# Editing a minibinder against a bacterial PIN domain protein

The target was a PIN domain-containing protein from bacteria.

Target sequence: MIYLDTHIVVWLYSGDIGRLSNLSIALINEHDLFVSPIVILELQYLYEIKRITKKASDVIADLSNRIGLEVCNKDFINIITKATNLKWTRDPFDRIIVSNAALGGDVLVTKDQAMLNNYNNSKW

Starting minibinder: SEEEFKERVESMVDAFIEANVDVSGGDFVLANAISIIRTFVEDEEKRKRLIAFAEKLAKKLSGSDREAQAKELRKFGDEIIEKYREIVN

In silico complex, binder last:
Amino acid sequence: MIYLDTHIVVWLYSGDIGRLSNLSIALINEHDLFVSPIVILELQYLYEIKRITKKASDVIADLSNRIGLEVCNKDFINIITKATNLKWTRDPFDRIIVSNAALGGDVLVTKDQAMLNNYNNSKW
Amino acid sequence: SEEEFKERVESMVDAFIEANVDVSGGDFVLANAISIIRTFVEDEEKRKRLIAFAEKLAKKLSGSDREAQAKELRKFGDEIIEKYREIVN
């Protein structure tokens, strides 16, 4: 299984695969796809500030149907507990996204350089 | 616009060719093509027709070797673009 950050979800939804690295495309093609529940909230935030044109629920439902995207069901208290110890970023979305993947040592696909520098299983 | 649609489809094809992933059965290629079609085709009936065409094409993707796969992907993209012109115009 692999985890996707919010930007990857947006690009997959819009069909903008040309923005993905070759490694990201291969990983997405070969693995079961998951997102942290916090990605849903970030998508809704982006919709509300008009950076994307569809609600989070529409994005998640579409990708679930077309590419099998799943929302992670790991224990949220454990994810948040891990996120409180993550000090290299102050962004609460990023802290939760990384901690969700890191709880099981899972791969996280992201272009974010802070994640790539600080989480060993982040990939681009 | 037709040119924007063409550019997006060609970008998708280039990305899959460069990644050299197994495209047999066409599921990921098709999923991406559907996203592009939904972005550029607002009319529901035209959108459904173009998606149905893309579905038939994607099933033919075989994933044999890198050179053959690249040719199949290029043909897939070219046919989708041509079908868009026929349906949307």

Every structure and every change in binding described here was predicted, not measured.

Round 1. The edit M12V shortened a methionine in the binder's first helix that rested against target I17. The model said it greatly weakened the interface. No reliable bound arrangement emerged, so the reason is a guess: valine may be too short to cover I17.

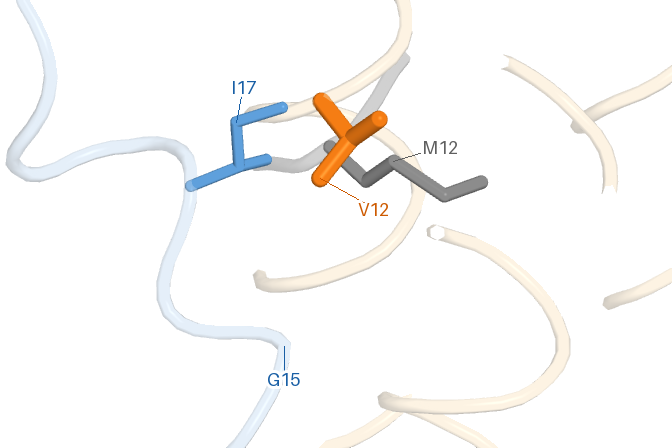
M12V near target G15 and I17, with the old side chain in gray, the new one in orange and target residues in blue. In every panel, a dashed line is a polar contact in that particular model; a bond that most other predictions lack is treated as absent in the text.

Round 2. M12E replaced the same methionine on target I17 with glutamate. The predicted interaction suffered badly relative to the baseline, still the starting design. Again the binder could not be placed with confidence. Together with valine, this suggested that the position needs both reach and nonpolar character.

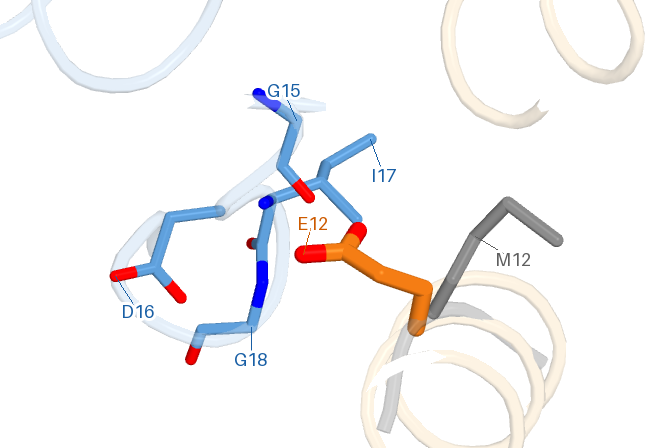
M12E, overlaid on the baseline pose, near target G15, D16, I17 and G18.

Round 3. F16T swapped a first-helix phenylalanine, which lay against target I17 and I25, for threonine. With it in place, the binder was predicted to fall far short of the baseline. Its pose was uncertain, but a small polar side chain probably cannot span the isoleucines as the ring did.

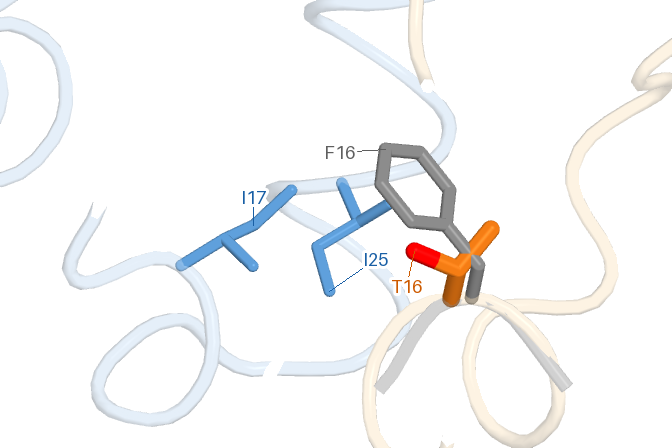
F16T, overlaid on the baseline pose, near target I17 and I25.

Round 4. N32I changed a second-helix asparagine that touched target G15 and I17. Set against the baseline, the variant was a far stronger predicted binder, and it became the new baseline. Isoleucine touched the same residues, so the gain likely came from chemistry: a hydrocarbon suits this nonpolar spot better than an amide, which is costly to bury without hydrogen-bond partners.

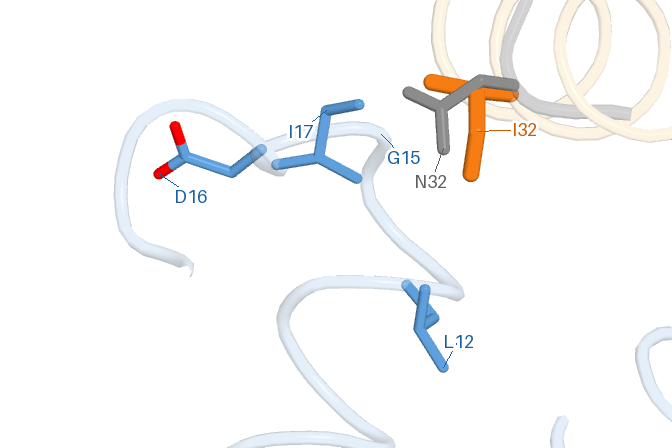
N32I with target L12, G15, D16 and I17.

Round 5. F16D+I32W replaced the binder's phenylalanine on target I17 and I25 and its new isoleucine on target G15 and I17. Given both edits, the binder was expected to bind far worse, and no dependable pose was found. A buried charge at 16 or crowding at 32 could each be responsible.

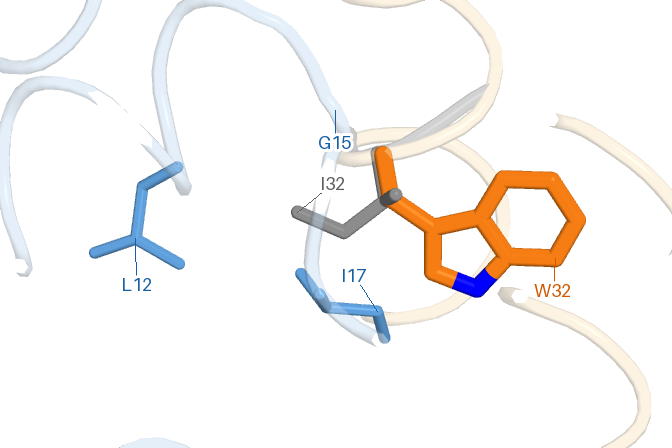
I32W, overlaid on the baseline pose, near target L12, G15 and I17.

Round 6. D27S+R38K altered the second helix. Binder D27 had no consistent target contact, while R38 formed a salt bridge with target D62 close to the positive target R66. The binder bearing both edits outperformed the baseline in the prediction, and both were carried forward. S27 likewise made no lasting contact, and K38 kept the salt bridge and the like-charged neighbor. The contacts did not explain the gain, and neither edit can be credited alone.

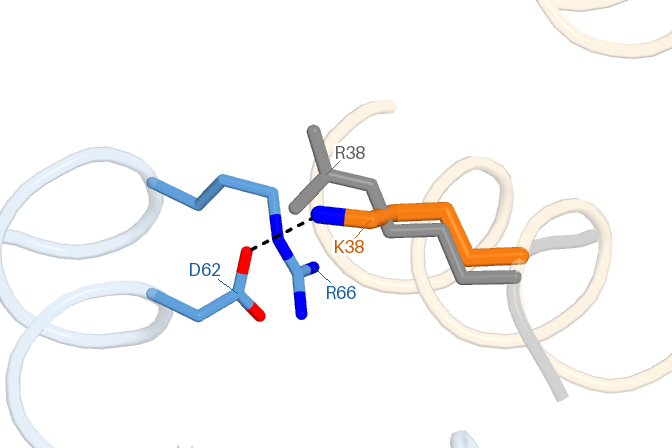
R38K with target D62 and R66.

Round 7. R8Y replaced a first-helix arginine that hydrogen-bonded to the backbone of target S14 and leaned on target D16. According to the model, it weakened the interface. Tyrosine lay against target G15 and D16 without the hydrogen bond, and binder F28 lost contact with target I17. Arginine probably fits better because it can reach the backbone while bringing positive charge near an aspartate.

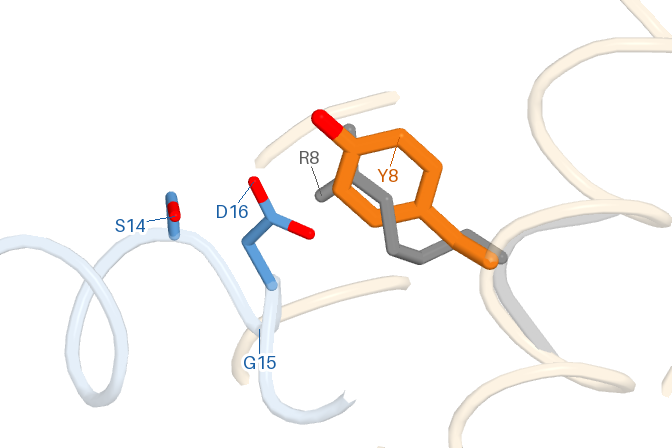
R8Y with target S14, G15 and D16.

Round 8. F16Y+I34L edited the binder's ring on target I17 and I25 and a second-helix isoleucine on target R66. The computed interaction suffered heavily. Both new residues kept those partners, but binder F28 traded target L12 and I17 for I67, and binder S35 lost its hydrogen bond to the backbone of target Y13. Either the added hydroxyl or the altered branching may have disturbed the surrounding fit.

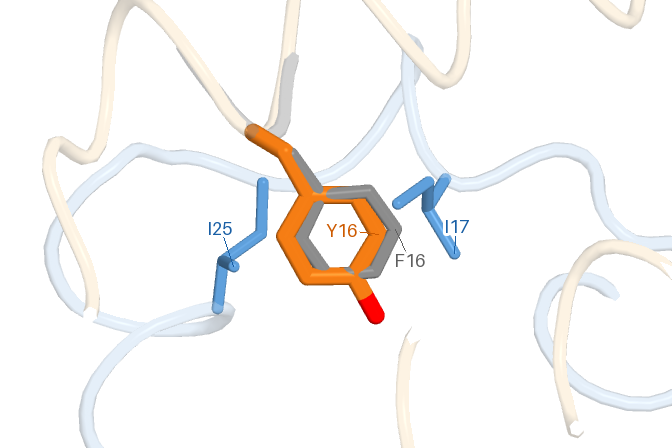
F16Y with target I17 and I25.

Round 9. I36M put methionine in place of a second-helix isoleucine that sat on target G15. With this edit, the modelled binder underperformed the baseline by a wide margin and had no trustworthy pose. Glycine leaves its backbone exposed, and a compact, branched side chain may fit there better than a long, flexible one.

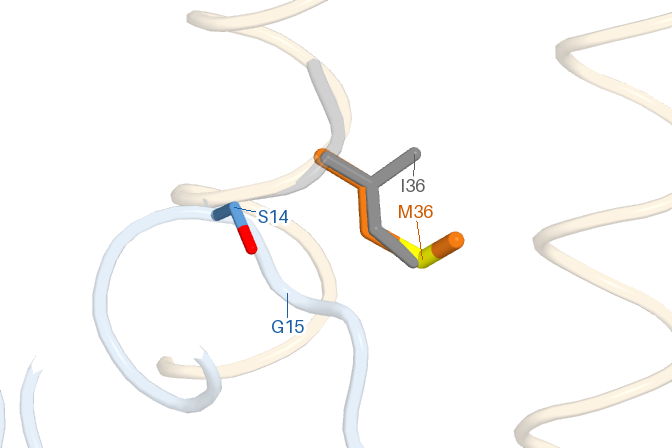
I36M, overlaid on the baseline pose, near target S14 and G15.

Round 10. V21F+F28E changed the binder's loop valine, which touched target I25, A26 and N29, and a second-helix phenylalanine nestled among target L12, I17, I28 and N29. Compared with the baseline, this was a far weaker predicted binder, with no clear placement. A charge in that largely nonpolar patch is a plausible cause, though extra bulk in the loop may also have mattered.

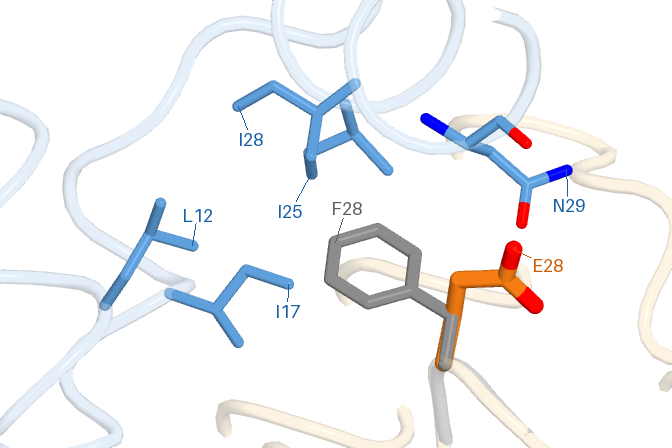
F28E, overlaid on the baseline pose, near target L12, I17, I25, I28 and N29.

Round 11. A15V+D22S enlarged a first-helix alanine on target I17 and replaced a loop aspartate whose backbone hydrogen-bonded to target N29. Given this pair, the binder was expected to bind much worse. V15 reached target I25 as well as I17, but S22 only grazed N29. Binder F16 lost target I25, and binder F28 lost target I17. Valine may have wedged the surfaces apart, or the loop may have loosened.

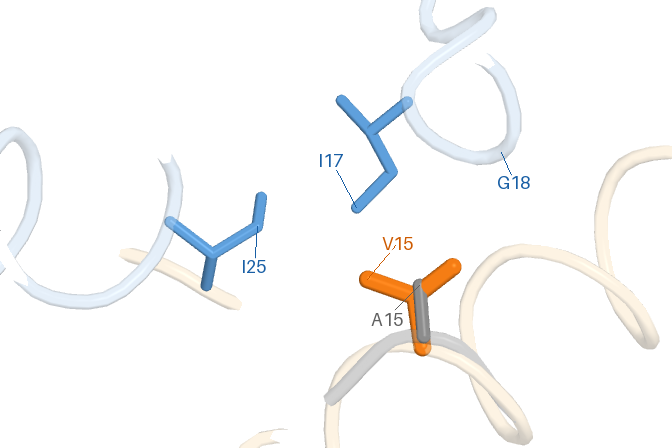
A15V with target I17, G18 and I25.

Round 12. E18Q removed the charge from a first-helix glutamate that just brushed target N22. The binder bearing it was predicted to perform about like the baseline, which stayed unchanged. Glutamine made the same glancing contact, suggesting that this charge at the rim matters little.

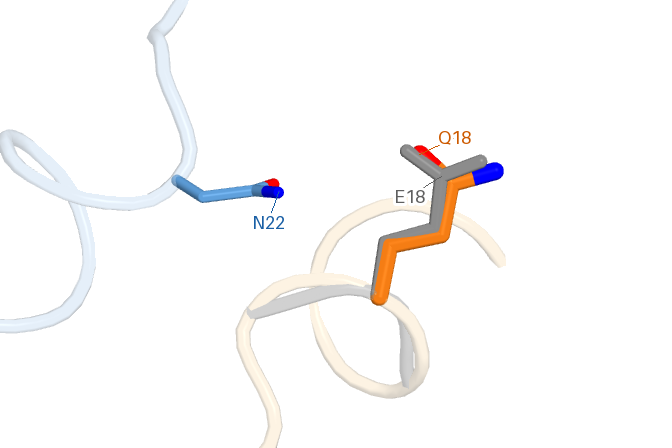
E18Q with target N22.

Round 13. S35G removed a second-helix side chain that hydrogen-bonded to target R66 and the backbone of target L12 and Y13. The model said it strengthened the interface, and the edit joined the baseline. Glycine only skimmed target Y13, S14, G15 and R66, and binder V21 lost contact with target N29. These contacts did not account for the gain, though the serine's bonds may not have repaid the cost of fitting its hydroxyl into a tight space.

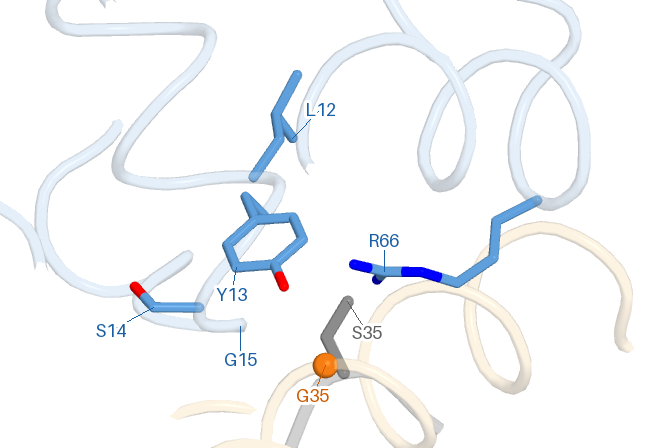
S35G with target L12, Y13, S14, G15 and R66.

Round 14. G35S+T39H returned that lightly touching glycine to serine and replaced a second-helix threonine that hydrogen-bonded to the backbone of target S14. The predicted interaction suffered. Serine bonded again to target R66 and the L12 backbone, and binder V21 regained target N29, but histidine made only faint contact with S14. Undoing the previous gain probably contributed, so the histidine's own cost remained unclear.

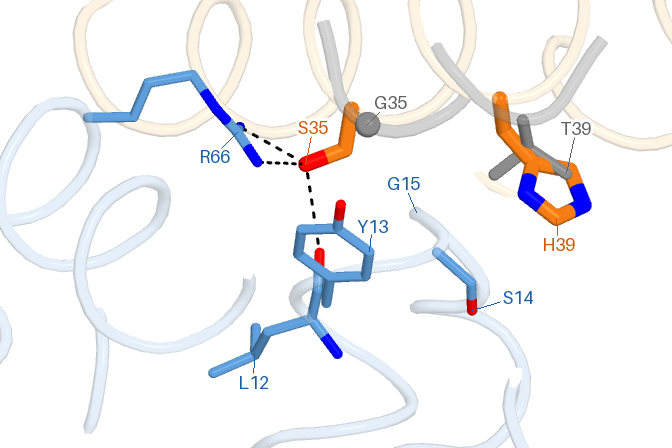
G35S+T39H with target L12, Y13, S14, G15 and R66.

Round 15. V21I+I34T changed the binder's loop valine on target I25 and A26 and its isoleucine on target R66. With both in place, the modelled binder roughly matched the baseline, and neither was kept. I21 touched target A26 and N29, while T34 stayed on R66. Binder F16 lost target I25, binder F28 lost target L12, and binder D22 lost its backbone bond to target N29. Both positions may be tolerant, or the edits may have offset each other.

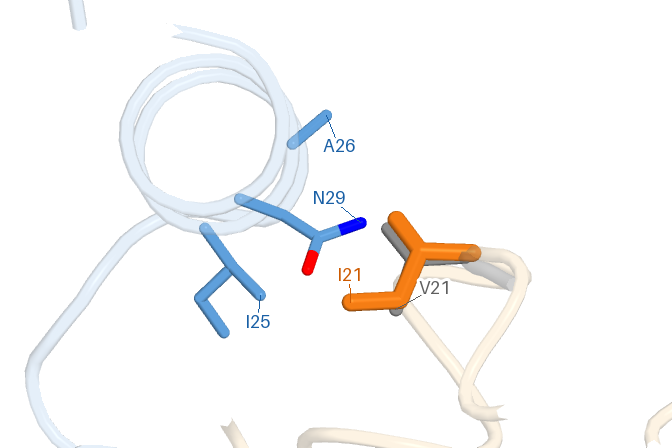
V21I with target I25, A26 and N29.

Round 16. A19N enlarged a first-helix alanine tucked against target N22 and I25. Set against the baseline, the variant was a far weaker predicted binder. Asparagine kept those contacts, and both it and binder E18 gained hydrogen bonds to target N22. However, binder F16 lost target I25, and binder V21 lost target I25 and A26. The new polar bonds seemed to come at the expense of more valuable nonpolar packing.

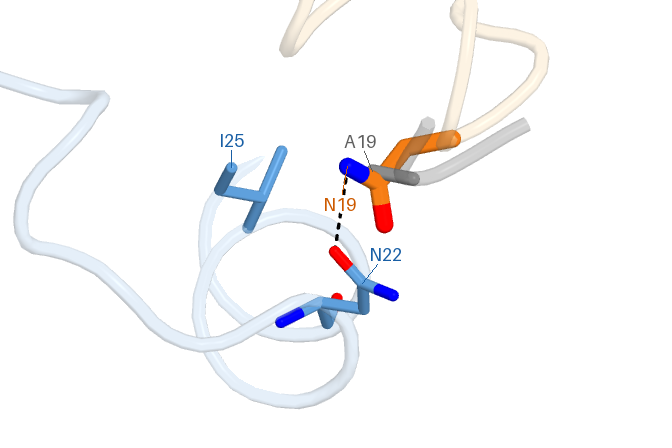
A19N with target N22 and I25.

The best design overall came from round 13 and carried D27S+N32I+S35G+R38K. It was predicted to bind far better than the start, with a confidently modelled interface.

Final sequence: SEEEFKERVESMVDAFIEANVDVSGGSFVLAIAIGIIKTFVEDEEKRKRLIAFAEKLAKKLSGSDREAQAKELRKFGDEIIEKYREIVN

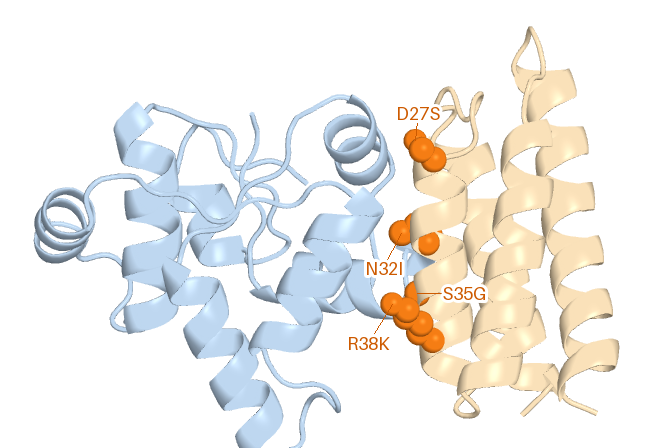
The final complex, with the target in pale blue, the binder in pale orange and side chains that differ from the start as orange spheres.

The predictions favored a binder that covers target G15, I17 and I25 with closely fitted nonpolar side chains. On the binder, that meant a long methionine at 12, phenylalanines at 16 and 28, isoleucines at 32 and 36, and small alanines at 15 and 19. Glycine was preferred to serine at 35. Positions 15 and 28 were changed only alongside other edits, so their requirements are less certain.

Around that core, the favored design used R8 and T39 to hydrogen-bond to the backbone of target S14, while binder R8 and K38 formed salt bridges with target D16 and D62, respectively. Binder position 18, and perhaps 21 and 34, allowed some variation. The predictions argued against shrinking or charging the large nonpolar residues, crowding the small ones, and trading close packing for extra hydrogen bonds.